# Designing a minibinder around a loop proline

A proline sits in a loop just past a helix of the target, a nuclear transport factor 2 family protein from Sphingomonadaceae. Its rigid, nonpolar ring is surrounded by side chains from a 94-residue minibinder.

Target sequence: MSIEDNKRMALELLQASAVHDGEKFDALLHPEATYWVIGKPHLFSYGGEQTREQIVAYMSSPSIFPGGVESTIGDITAEDDRVAVEVETKGTLPDGRVYTNVYHYLMKFRDGKIIRVKEYLDTQSAAEFFSK

Starting binder: MEEVKELLKKIKKKVSKSKKLKELVDKLEEIVEEMEKTSDKPEVYKLVIRFFRTLKQLEKDVMKEGFSLEDKIEIFSLILEIVEIIFEKYLKKN

Structure prediction before any mutation:
């Protein structure tokens, strides 16, 4: 696949993630795909390696943000089989609380599919917002 | 999983006027029963995905019905509680 095809697929995955379109998300992933989120699980419960099944199940769930999150795409850098995307997100809970964060995604491509995602974010901000 | 069943009962009561929505809640209850009987991790993950897709369909259809805003917010709150319980039981790393 071309670098431009890889960039397009990366943005499609992020869009599916933003609105929890689990079927589209699943379709973009290589059968052997892995998904990693920065953070130690005891500090940020979503941190660490996810299996393909775990992340697809998550993306198939109703979002806690009605209608999904708003995503603002920043810089996109691509080389060889990799794409890096900077993203700012904003989500509003039903009770009015607002979540914002900044993300960096590194995606690797193989056989026309996304074979690895590394998700980076402000884990302290996320842990505080999502913890009880 | 008793907490999930109790939350589904509250949702069913809230949507009792709609046969369509009641049937979706019945389907969710059936999937919960199947999840409780399943110990094989690959199979339970398939059930979780099916549960979430059905739950998302319920959420979507509630938005199209003529419920008050207050009732819609309350139903969404119950749905999110269910999602969190399922995450903690089946998807969250310990």
């Amino acid at each position: 696949m071309s670098i431009e095809d890889n960039k397009r697929m990366a943005l499609e995955l992020l869009q599916a993630s933003a609105v929890h379109d689990g079927e589209k998300f699943d379709a973009l992933l290589h059968p052997e795909a892995t998904y990693w989120v920065i953070g130690k699980p005891h500090l940020f419960s979503y941190g660490g390696e996810q299996t393909r099944e775990q992340i697809v199940a998550y993306m198939s769930s109703p979002s806690i943000f009605p209608g999904g999150v708003e995503s603002t795409i920043g810089d996109i850098t691509a080389e060889d089989d990799r794409v890096a995307v900077e993203v700012e997100t904003k989500g509003t809970l039903p009770d009015g609380r607002v979540y914002t964060n900044v993300y960096h995604y590194l995606m690797k491509f193989r056989d026309g599919k996304i074979i690895r995602v590394k998700e980076y974010l402000d884990t302290q901000s996320a842990a505080e917002f999502f913890s009880k | 999983m008793e907490e999930v069943k109790e939350l589904l009962k509250k949702i069913k009561k809230k949507v009792s006027k709609s046969k369509k929505l009641k049937e979706l809640v019945d389907k969710l209850e059936e999937i919960v029963e199947e999840m409780e009987k399943t110990s094989d991790k690959p199979e339970v993950y398939k059930l979780v995905i099916r549960f979430f897709r059905t739950l998302k369909q319920l959420e979507k259809d509630v938005m199209k019905e003529g419920f008050s805003l207050e009732d819609k917010i309350e139903i969404f709150s119950l749905i999110l509680e269910i999602v969190e319980i399922i995450f903690e039981k089946y998807l969250k790393k310990n």

That proline is target Pro62, met by binder Phe52, Leu55 and Lys56 from helix 3 and Ile79 and Val83 from helix 4. Binder Tyr45, Ile49, Phe87 and Leu91 lie along the neighbouring target helix. All structures and outcomes here are model predictions, untested by experiment.

Each variant mutates the best design so far, initially the starting binder, and is compared with it.

## 1. Positions 52 and 93

Changing phenylalanine 52 to arginine and lysine 93 to arginine is predicted to be severely deleterious. Phe52 lay against target Ala57, Ser60, Ser61 and Pro62, while Lys93, in the binder's tail, hydrogen-bonded to the backbone of target Glu49. The variant has no reliable docked arrangement. Burying a charge at 52 is a plausible cause, though the mutations are not separated.

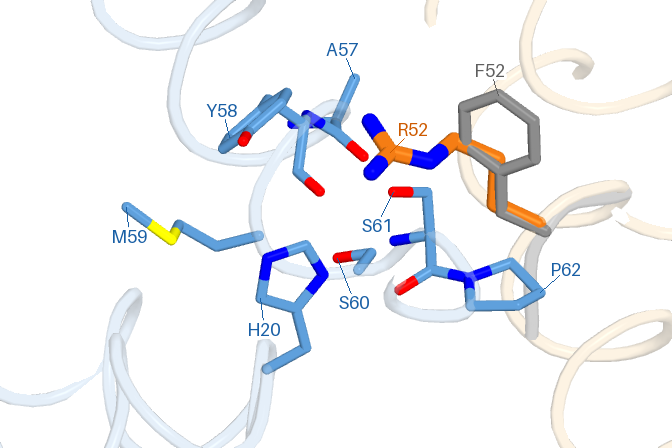
Phenylalanine 52 to arginine, overlaid on the earlier pose, with the old side chain gray, the new one orange and target residues, including Ala57 and Pro62, blue. Each close-up shows one of several predicted models, with close polar atoms joined by dashes; the text follows the consensus of the predictions, so the two can differ.

## 2. Positions 45 and 87

Together, tyrosine 45 to glutamine and phenylalanine 87 to alanine are predicted to destabilize the complex. Glutamine keeps the tyrosine's contact with target Glu53 but loses Gln54. Alanine gives up target Tyr58 and Ser61 and only grazes Tyr46. Losing either aromatic ring could leave the surface poorly covered.

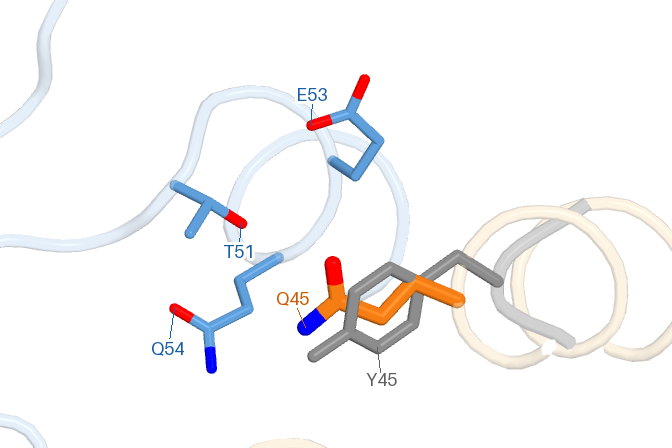
Tyrosine 45 to glutamine, beside target Thr51, Glu53 and Gln54.

## 3. Position 45

On its own, tyrosine 45 to arginine is predicted to be damaging. Arginine forms a salt bridge with target Glu53 but loses the packing against Gln54, and binder Phe87 slips off target Ser61. The broad ring apparently offers more here than a complementary charge.

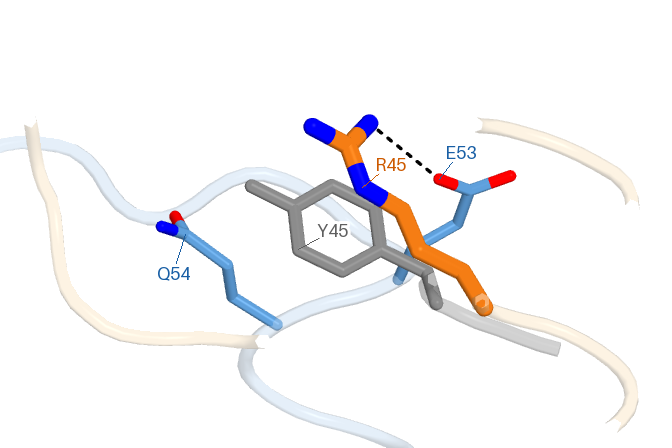
Tyrosine 45 to arginine, with target Glu53 and Gln54.

## 4. Positions 45 and 91

The pairing of tyrosine 45 to asparagine with leucine 91 to asparagine is predicted to be deleterious. Asn45 hydrogen-bonds to target Glu53 but no longer reaches Gln54. In the tail, residue 91 trades packing against target Ala57 for a hydrogen bond from its own backbone to target Gln54. The polar links seem not to repay the lost packing.

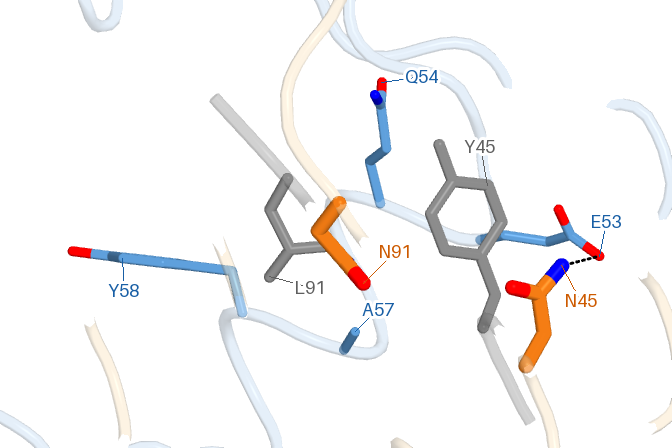
Leucine 91 and tyrosine 45, each changed to asparagine, near target Glu53, Gln54 and Ala57.

## 5. Positions 2 and 93

Glutamate 2 to lysine, combined with lysine 93 to asparagine, is predicted to be neutral. Position 2, in helix 1, has no lasting target contact either way. Residue 93 leaves target Glu49 to touch Pro41 and form a backbone-to-backbone hydrogen bond with Ser45, perhaps an even trade. The starting binder remains the best design so far.

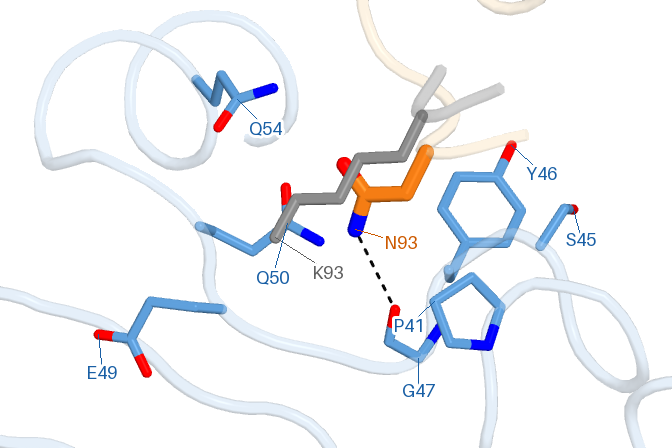
Lysine 93 to asparagine, among target Pro41, Ser45 and Glu49.

## 6. Position 67

Mutating phenylalanine 67 to leucine is predicted to be beneficial. Neither side chain at this binder loop position steadily touches the target. Elsewhere, binder Lys93 gains a backbone-to-backbone hydrogen bond with target Ser45, but the contacts offer no direct explanation. Leu67 is carried forward.

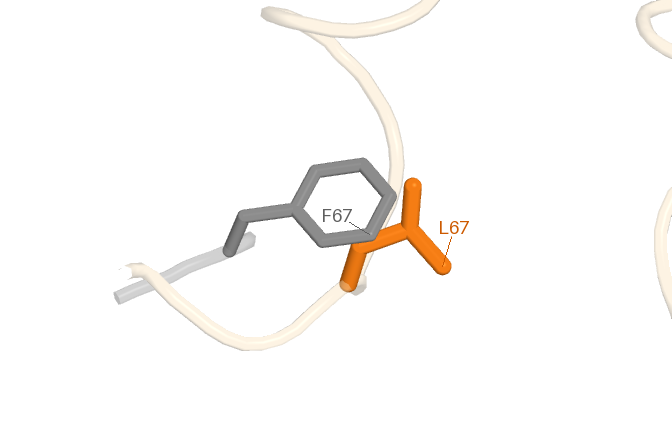
Phenylalanine 67 to leucine, with no target residue close enough to draw.

## 7. Position 87

Phenylalanine 87 to proline is predicted to destabilize the complex greatly. Proline loses target Tyr58 and only brushes Ser61. Binder Phe52 also parts from target Ala57, and binder Leu55 from target Pro62. Because proline lacks the backbone hydrogen that helices rely on, it may distort helix 4 as well as remove packing surface.

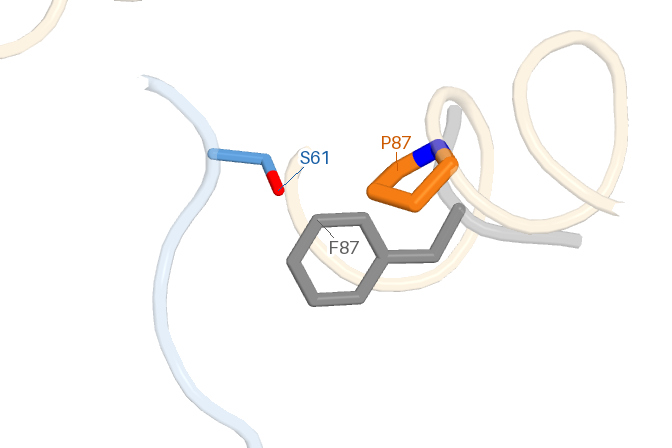
Phenylalanine 87 to proline near target Ser61, with the old binder overlaid on the new pose.

## 8. Position 40

The mutation of aspartate 40 to glycine is predicted to be tolerated, with no real gain. This binder loop residue makes no persistent target contact before or after, which fits the result. The mutation is not kept.

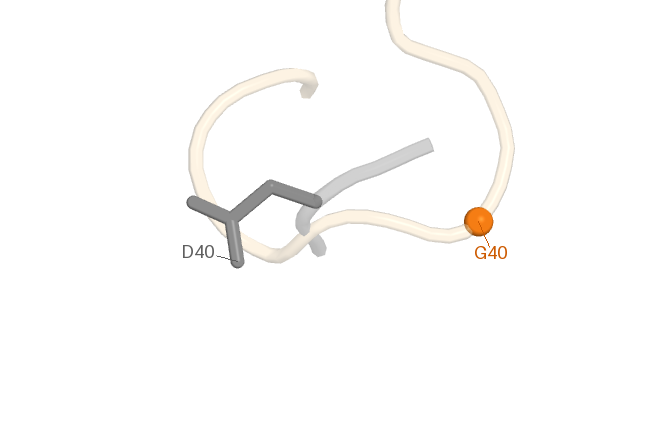
Aspartate 40 to glycine, with the old binder overlaid on the new pose and no target residue nearby.

## 9. Positions 49 and 87

Isoleucine 49 to leucine and phenylalanine 87 to methionine are jointly predicted to be advantageous. Leu49 keeps target Ala57 and releases Val56, while Met87 keeps target Tyr58 and exchanges Ser61 for Ala57.

Other contacts shift too. Binder Tyr45 moves its hydrogen bond from target Gln54 to the Glu53 backbone, binder Phe52 leaves target Pro62, and binder Ile73 reaches target Pro94 and Asp95. The reshaped, still nonpolar side chains may let the binder settle better, though neither can take sole credit. Both are carried forward.

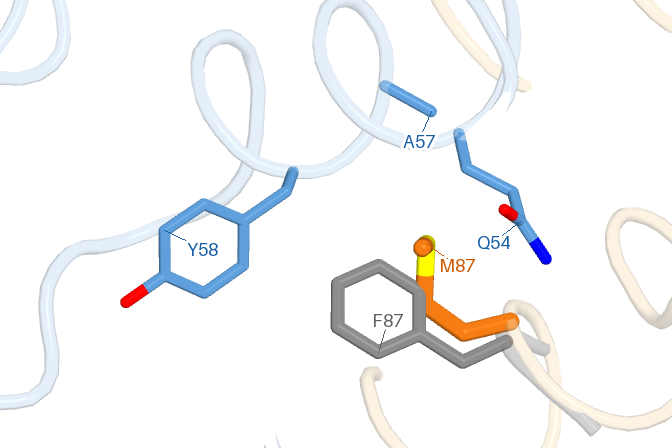
Phenylalanine 87 to methionine by target Gln54, Ala57 and Tyr58, with the old binder overlaid on the new pose.

## 10. Positions 49 and 91

A variant with leucine 49 to isoleucine and leucine 91 to isoleucine is predicted to be damaging. Ile49 regains target Val56. Leu91 had rested against target Glu53, Gln54 and Ala57, with its backbone bonded to Gln54, whereas Ile91 meets target Tyr46 and Tyr58. Binder Ile73 loses target Pro94 and Asp95. Since these side chains are isomers, shape probably matters at one or both positions.

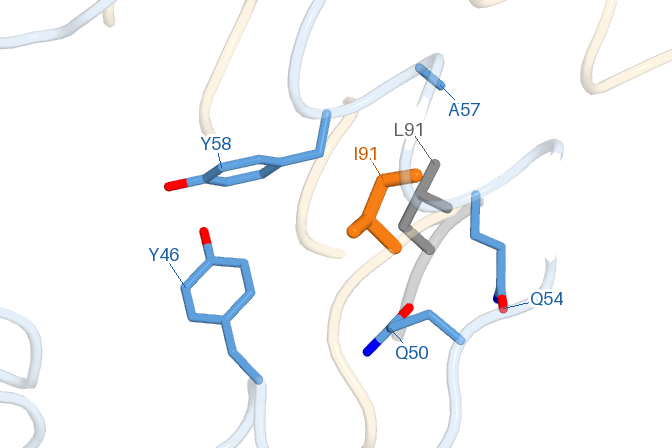
Leucine 91 to isoleucine near target Tyr46, Gln54 and Tyr58, with the old binder overlaid on the new pose.

## 11. Positions 45 and 56

Combining tyrosine 45 to arginine with lysine 56 to glutamine is predicted to be deleterious. Arg45 still touches target Glu53 but loses the hydrogen bond to its backbone. Gln56 preserves the lysine's bonds to the target backbone at His20 and Ser60 and adds Ser61. Given variant 3, losing the tyrosine is the likelier cause.

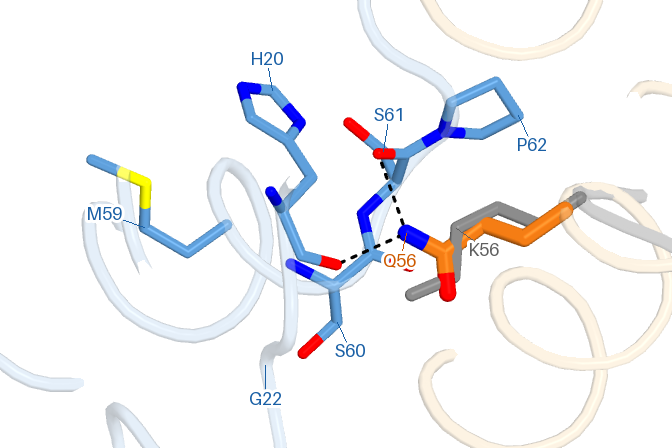
Lysine 56 to glutamine, with target His20, Ser60, Ser61 and Pro62.

## 12. Positions 45 and 49

Tyrosine 45 to glutamine plus leucine 49 to valine is predicted to destabilize the complex markedly. Gln45 loses the bond to the target Glu53 backbone. Val49 touches target Val56 as well as Ala57, and binder Ile73 comes away from target Pro94 and Asp95. This echoes variant 10, hinting that branching near the backbone at 49 changes how the binder sits.

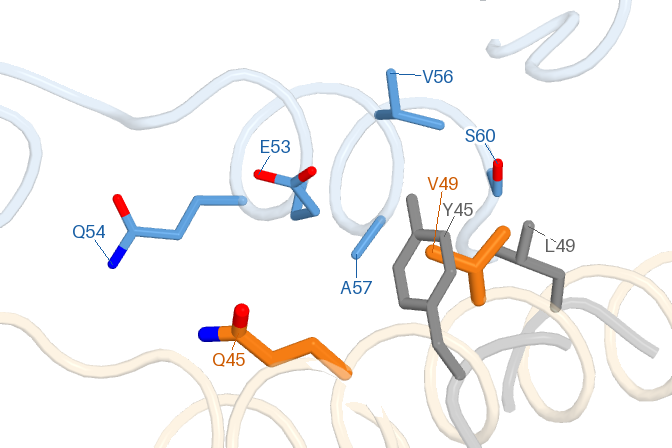
Tyrosine 45 to glutamine and leucine 49 to valine, facing target Glu53, Val56 and Ala57.

## 13. Position 40

Tried on the updated design, aspartate 40 to glycine is again predicted to be neutral. The position still has no steady target partner, and an added contact between binder Met87 and target Gln54 brings no evident benefit. Aspartate stays.

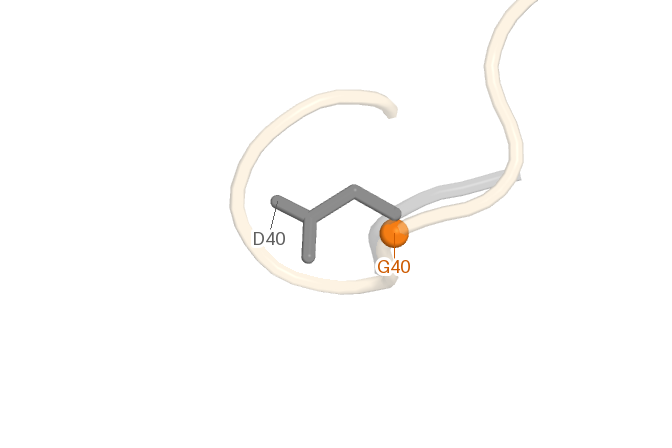
Aspartate 40 to glycine, with no target residue in drawing range.

## 14. Positions 52 and 69

Changing phenylalanine 52 to arginine and leucine 69 to histidine is predicted to be highly damaging. Phe52 covered target Ala57, Ser60 and Ser61, while Leu69, in helix 4, only skimmed target Pro94. As in variant 1, the binder can no longer be placed with confidence. The shared arginine is the natural suspect, although it is never tested alone.

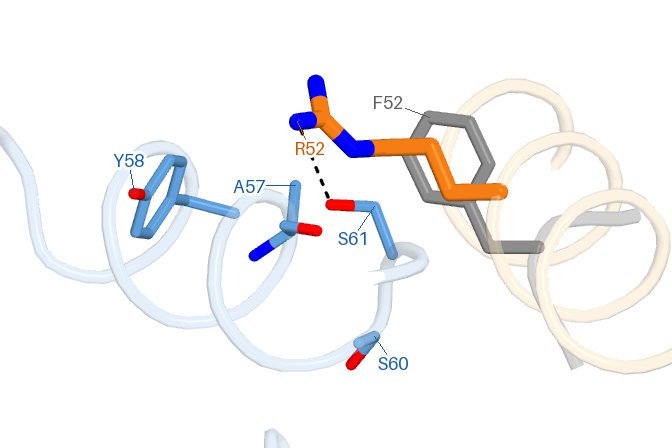
Phenylalanine 52 to arginine, with target Ala57, Tyr58, Ser60 and Ser61.

## 15. Positions 45 and 49

Tyrosine 45 to histidine, alongside leucine 49 to glutamine, is predicted to be strongly deleterious. Histidine scarcely reaches target Glu53 and loses the bond to its backbone. Gln49 abandons target Ala57 to hydrogen-bond with Ser60, and binder Leu91 loses its packing against target Gln54. A smaller ring and a polar amide probably cover this helix poorly.

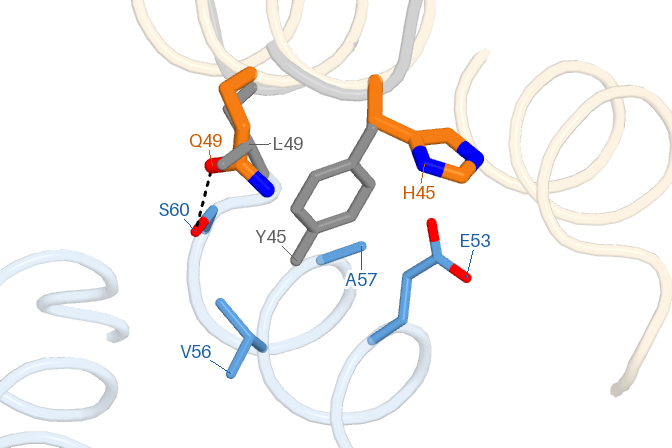
Tyrosine 45 to histidine and leucine 49 to glutamine, near target Glu53, Ala57 and Ser60.

## 16. Positions 54 and 59

In helix 3, threonine 54 to valine and glutamate 59 to glutamine are together predicted to stabilize the complex. Binder position 54 has no steady target contact in either form. Glu59 only grazed target Pro62 and Ser63, whereas Gln59 nestles against target Pro62 and Pro66 and hydrogen-bonds to the Ser63 backbone. A neutral amide may suit these prolines better than a charge, though the valine could also contribute. Both mutations are kept.

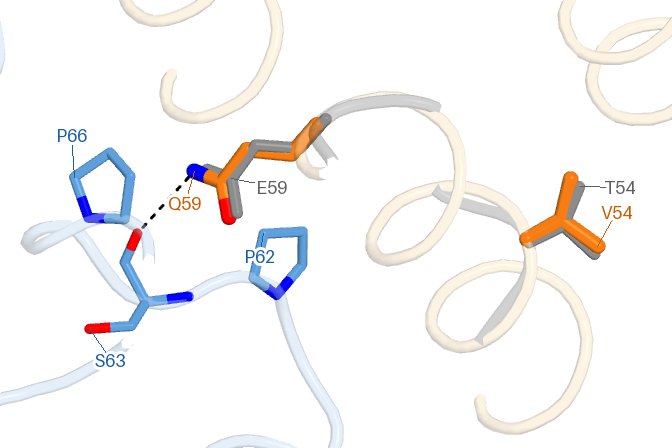
Glutamate 59 to glutamine and threonine 54 to valine, with target Pro62, Ser63 and Pro66.

## What this target wants

Variant 16 is the best design overall, predicted to be far better than the start and modelled with a confident interface. It carries Leu49, Val54, Gln59, Leu67 and Met87.

Final binder: MEEVKELLKKIKKKVSKSKKLKELVDKLEEIVEEMEKTSDKPEVYKLVLRFFRVLKQLQKDVMKEGLSLEDKIEIFSLILEIVEIIMEKYLKKN

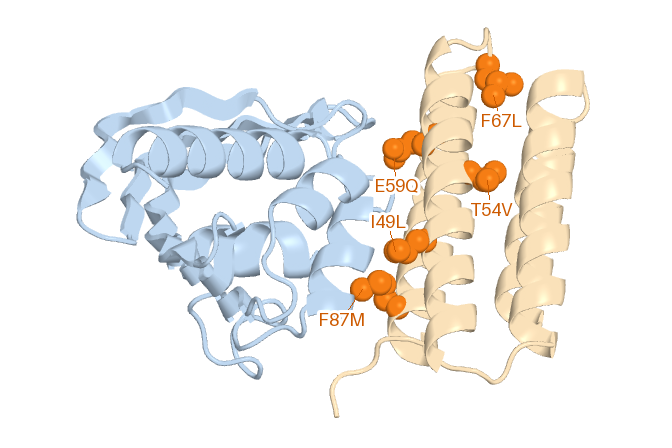
The final complex, with the target pale blue, the binder pale orange and side chains that differ from the start as orange spheres.

Along the target helix from Glu53 to Tyr58, the predictions favor well-fitted packing: binder tyrosine at 45, phenylalanine at 52, leucines at 49 and 91, and methionine at 87.

Around target Pro62, they favor nonpolar cover from binder Leu55, Ile79 and Val83, with binder Lys56 and Gln59 hydrogen-bonding to the target backbone. Binder Met63, Ile73, Phe76 and Leu80 extend that cover over target Ile64, Pro66 and Pro94, and binder Arg53 forms a salt bridge with target Glu23. Among these binder positions, only 56 and 59 are varied, so the other roles rest on the modelled structure alone.

The predictions disfavor trading binder Tyr45 for a charged or smaller polar residue, and placing proline at 87. Paired mutations also argue, less directly, against arginine at 52, alanine at 87, valine or glutamine at 49, and asparagine or isoleucine at 91. On the target helix, a new hydrogen bond or salt bridge does not appear to make up for lost packing.